Designing a minibinder against Clostridium BlaI

The target is the beta-lactamase repressor BlaI from Clostridium.

Target sequence: MEKEYSISESEWEVMKVLWKNPNRTMSFIVEQLEGRGWSYSTIKTLVKRLTDKEFVVADKSQGKNFLYKCAVKEQECKINETKNFLAKVFDNSLSMFVSTLVKESNLSKKEKEELMNIINKMEEDD

Starting binder sequence: SPRRLSSRQRVIVEVLAEALEKIAKKAGLSPEEFERLLAAFYRITPRLVLEAYADEEDDDEDEDDQ

All structures and binding effects described here, however plausible, are computed predictions rather than measurements.

The first design makes the binder swaps K26Q, A27G and Y53R. K26 has no lasting partner, A27 touches target I118, and Y53 lies against target K88. It ranks lower than the start, which remains the running best. Q26 reaches target M122, but G27 only grazes I118 and R53 holds no contact. Lost packing may outweigh the gain.

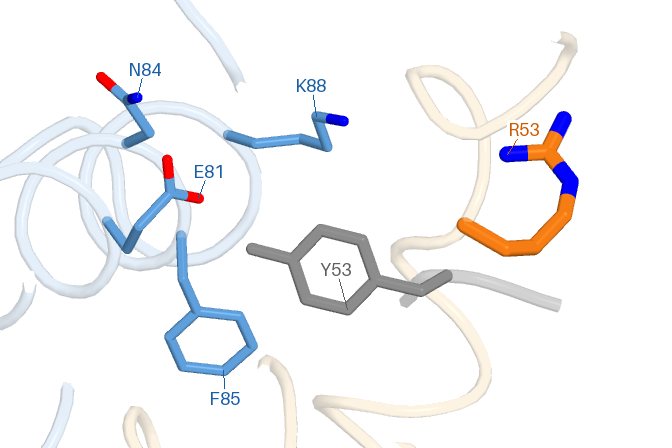
Y53R near target F85 and K88, with the old side chain gray, the new one orange and target residues blue. The close-ups each come from a single predicted structure, whose polar contacts are dashed; the discussion ignores those that don't recur across predictions.

The next design combines S6E, Q9N and L20F. S6 hydrogen-bonds to target E9, Q9 brushes it, and L20 rests on target V98 and L101. These swaps are predicted to destabilize the complex. Despite new backbone hydrogen bonds, binder E6 sits near the like-charged target E13, F20 misses L101, and binder R8 loses its salt bridge to target E81. Any of these could contribute.

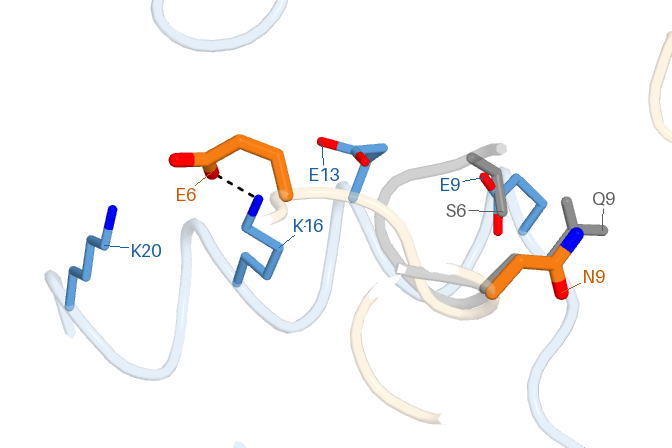
S6E and Q9N near target E9, E13 and K16, with the old binder overlaid on the new pose.

A27E, F41T and E56M alter the alanine beside target I118, the ring on target F97 and L101, and an acid near target E9. The ranking is about the same. E27 adds target M122, T41 keeps only L101, and M56 removes the like-charge pairing without finding a partner. Gains and losses may cancel, and the swaps are not kept.

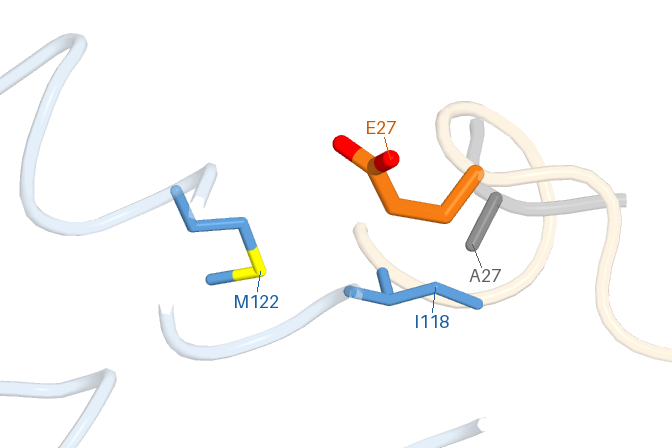
A27E beside target I118 and M122, with the old binder overlaid on the new pose.

R8N, I12Y and L16Y all fall in the binder's first helix. R8 forms salt bridges with target E9 and E81, touches W12 and hydrogen-bonds to the I7 backbone. I12 contacts target E81, T82 and F85, while L16 meets target T82, F85, L86 and F97. The design ranks far lower and cannot be placed reliably on the target. Crowding by the tyrosines and loss of the arginine's bonds are both plausible causes.

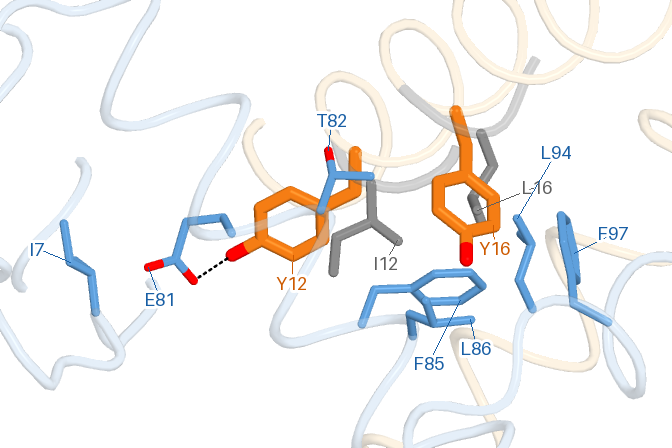
L16Y and I12Y among target E81, T82, F85, L86 and F97.

Another design carries I12F, F41V and L48A. I12 and L48 share target F85, L48 also touches target F90, and F41 covers target F97 and L101. Strong destabilization is predicted, with no dependable binding arrangement. Enlarging one hydrophobic side chain while shrinking two may spoil the fit.

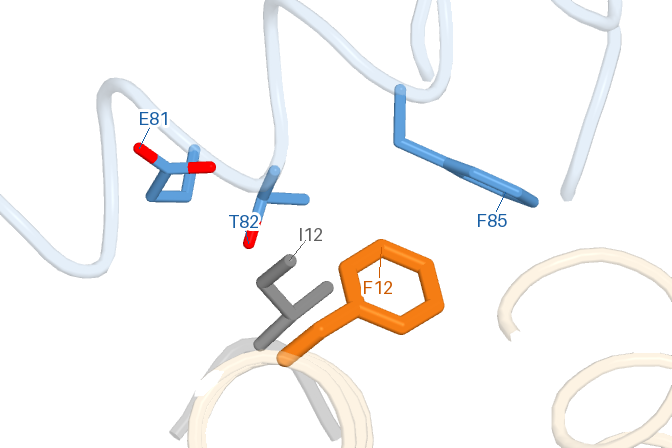
I12F beside target E81, T82 and F85.

S6N, R8Y and L16Q replace two polar partners of target E9 and the leucine against target F85, L86 and F97. This design ranks far lower, and its position on the target is uncertain. A polar glutamine probably suits that oily patch poorly, although the other swaps may also matter.

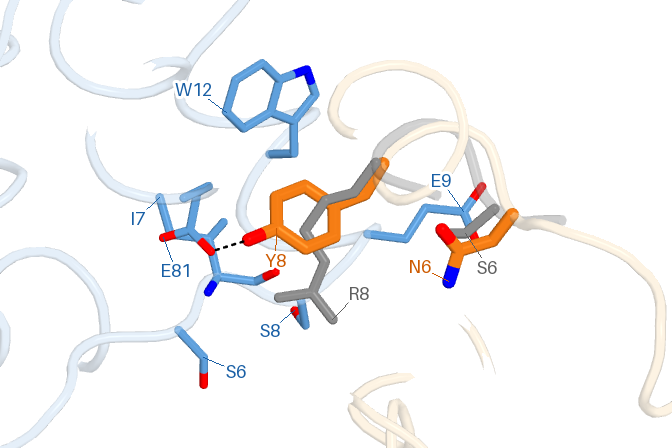
R8Y and S6N near target I7, E9, W12 and E81.

F41N alone puts a small amide in place of the ring touching target F97 and L101. It is predicted to destabilize the complex greatly, so the start is still the running best. No trustworthy bound structure emerges. Lost hydrophobic contact might matter in this sequence, but the earlier design containing F41T tolerates losing the ring.

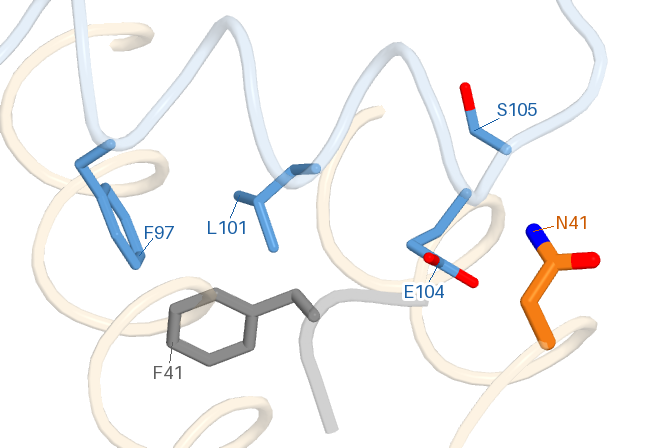
F41N near target F97 and L101, with the variant overlaid on the earlier design's pose.

V15A, L48M and Y53E come next. V15 touches target K78 and T82, L48 touches target F85 and F90, and Y53 meets target K88. The result ranks far lower. A15 keeps its partners, but M48 loses F85, E53 lies near the acidic target E9, and binder R8 loses its hydrogen bond to target I7. Charge repulsion and poorer coverage of F85 are likely contributors.

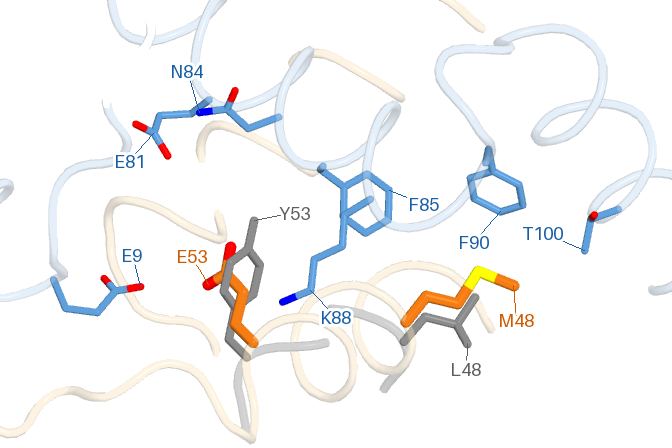
L48M and Y53E near target E9, F85, K88 and F90.

V11A, E33Q and D60Y span both helices and the tail. V11 contacts target W12 and K78, E33 lies against target L107 and the like-charged E111, and D60 skims target S10 and T42. The combination is predicted to stabilize the complex and becomes the running best. A11 keeps both partners, Q33 makes only faint contact, Y60 settles against target T42 and T45, and binder D58 gains packing with target S10. Relief of repulsion and a better-seated tail could both help, but their effects are not separated.

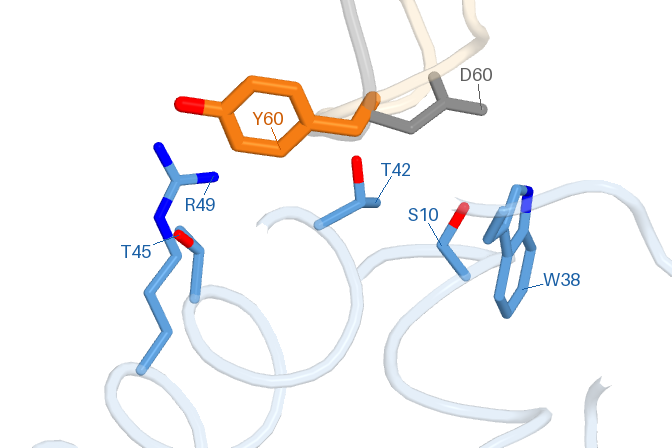
D60Y near target S10, T42, T45 and R49.

On this background, R8I, D59T and D62Q replace the arginine bridging target E9 and E81, an aspartate paired with target R49, and another that grazes target G37 and W38. The ranking hardly moves, and the running best stands. I8 lies against target I7, E9, W12 and E81, and new hydrogen bonds form to target E9 and E13. These may offset the missing salt bridges and the loss of binder Y60's packing. Neither T59 nor Q62 holds a contact.

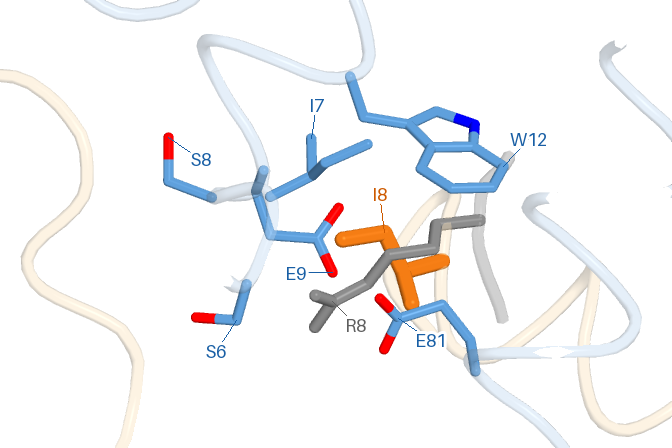
R8I among target I7, E9, W12 and E81.

A52L enlarges a second-helix residue that touches target F85 and K88. The design ranks lower. L52 adds target V89, but binder Y53 loses contact with F85 and binder D59 loses its salt bridge to target R49. The extra bulk may shift other parts of the binder out of place.

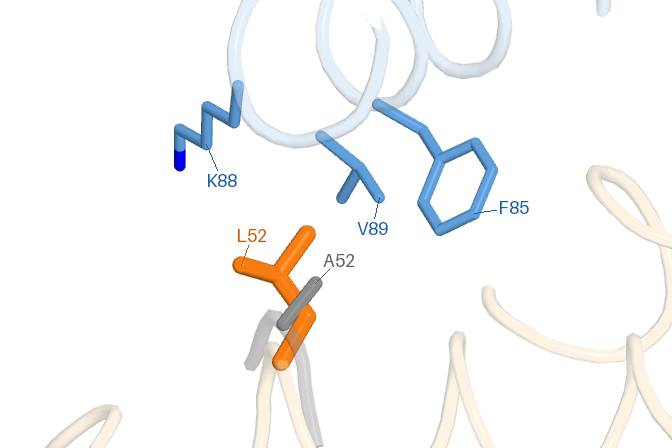
A52L beside target F85, K88 and V89.

L16F introduces a ring where leucine meets target T82, F85, L86 and F97. The prediction is a large destabilization. F16 keeps those partners and adds target L94, yet binder L20 loses target V98 and binder Y60 loses target T42. The site seems to fit leucine closely, consistent with the designs containing L16Y and L16Q.

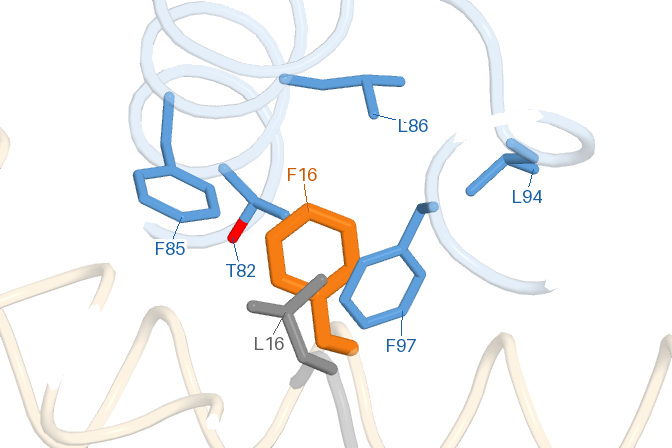
L16F among target T82, F85, L86, L94 and F97.

A27L, Q33W and I44L are tried together. In the running best, A27 only brushes target I118, Q33 skims target L107 and E111, and I44 rests on target E104. Predicted stability is essentially unchanged, and none is carried forward. L27 contacts target I118 and M122, L44 keeps E104, and W33 spreads over target L107, E111, E114 and L115, hydrogen-bonding to E111. Packing lost at target V98 and S10 may balance these gains.

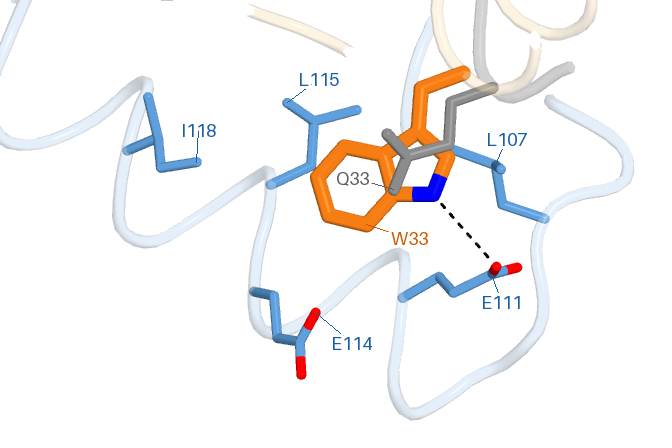
Q33W near target L107, E111, E114 and L115.

Q9L changes a binder glutamine in only glancing contact with target E9. It ranks about level with the running best and is not kept. Leucine is just as peripheral, suggesting that this side chain contributes little.

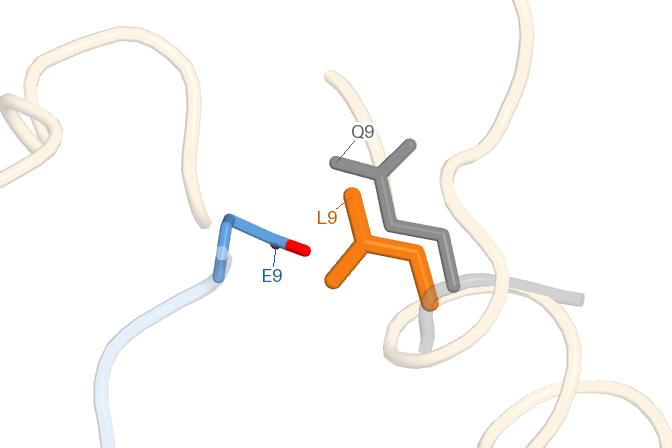
Q9L beside target E9.

L29F alters the loop between the binder's helices, where leucine touches target L115. Little change in stability is predicted, so leucine stays. F29 adds target L107 and E111, while binder R36, L37 and D59 lose contacts with target L107, V102 and R49, respectively. The ring appears mainly to redistribute contacts.

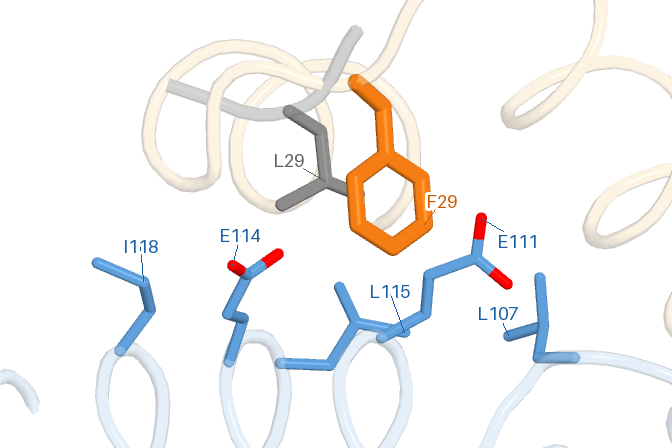
L29F near target L107, E111 and L115.

F41N is now made in the running best, again replacing the ring against target F97 and L101. This design ranks higher and becomes the new running best. N41 scarcely reaches either residue. Elsewhere, binder E18 hydrogen-bonds to target Q75, and binder L29 and Q33 gain target I118 and L115, while some packing at target W12 and L101 is lost. The binder may settle differently with V11A, E33Q and D60Y present, but the contacts do not explain why the same swap ranks far lower without them.

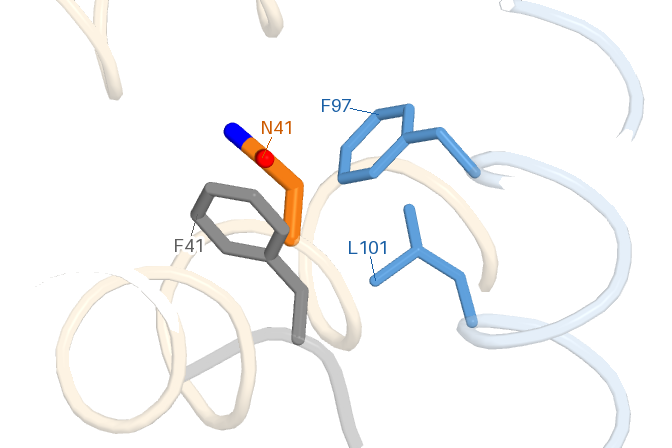
F41N beside target F97 and L101.

R8L, R43L and L48M follow. R8 pairs with target E9 and E81, R43 hydrogen-bonds to the backbone of target E104, and L48 touches target F85 and F90. The swaps are predicted to destabilize the complex. L8 retains packing without the polar bonds, L43 has no lasting partner, and M48 trades F85 for target F97. New bonds to target K88 apparently do not compensate. Both designs containing L48M lose its F85 contact, though neither isolates that swap.

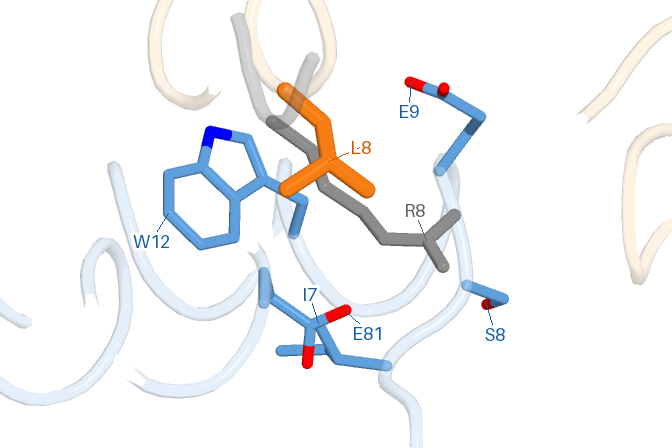
R8L among target I7, E9, W12 and E81.

R8K keeps the positive charge at the position that engages target I7, E9, W12 and E81. It ranks about the same, and arginine is retained. K8 reproduces the salt bridges, the packing and the hydrogen bond to the I7 backbone, which probably explains the tolerance.

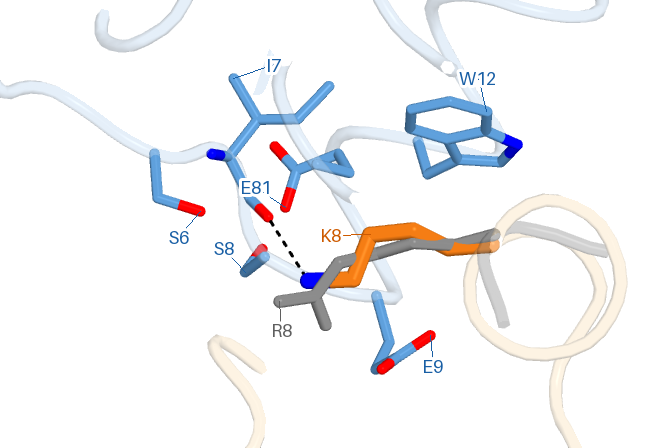
R8K among target I7, E9, W12 and E81.

The best design overall carries V11A, E33Q, F41N and D60Y. It ranks far higher than the start, and its interface is predicted with confidence.

Final binder sequence: SPRRLSSRQRAIVEVLAEALEKIAKKAGLSPEQFERLLAANYRITPRLVLEAYADEEDDYEDEDDQ

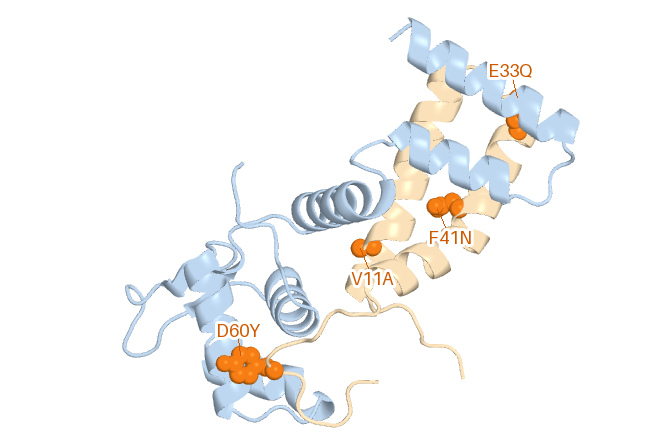
The whole final complex, with the target pale blue, the binder pale orange and side chains that differ from the start as orange spheres.

Against this target, the predictions favor a closely fitted hydrophobic center. Binder I12, L16, L48, V49 and A52 surround target F85, while binder L20 and I23 extend the surface to target L101, L94 and M122. Single swaps favor leucine over phenylalanine at position 16 and alanine over leucine at 52. The case for keeping I12, L48 and Y53 rests on combined swaps and is less certain.

Around that center, arginine or lysine at binder position 8 pairs with target E9 and E81, although isoleucine is tolerated in one combination. Alanine at 11, neutral glutamine at 33 and tyrosine at 60, against target T42 and T45, are favored as a set, and asparagine at 41 is favored only with that set present. Larger hydrophobic side chains at binder positions 27, 29 and 33 add contacts without a predicted benefit. The predictions favor avoiding extra bulk or polarity at the hydrophobic center, loss of contact with target F85, and acidic side chains close to target E9, E13 or E111.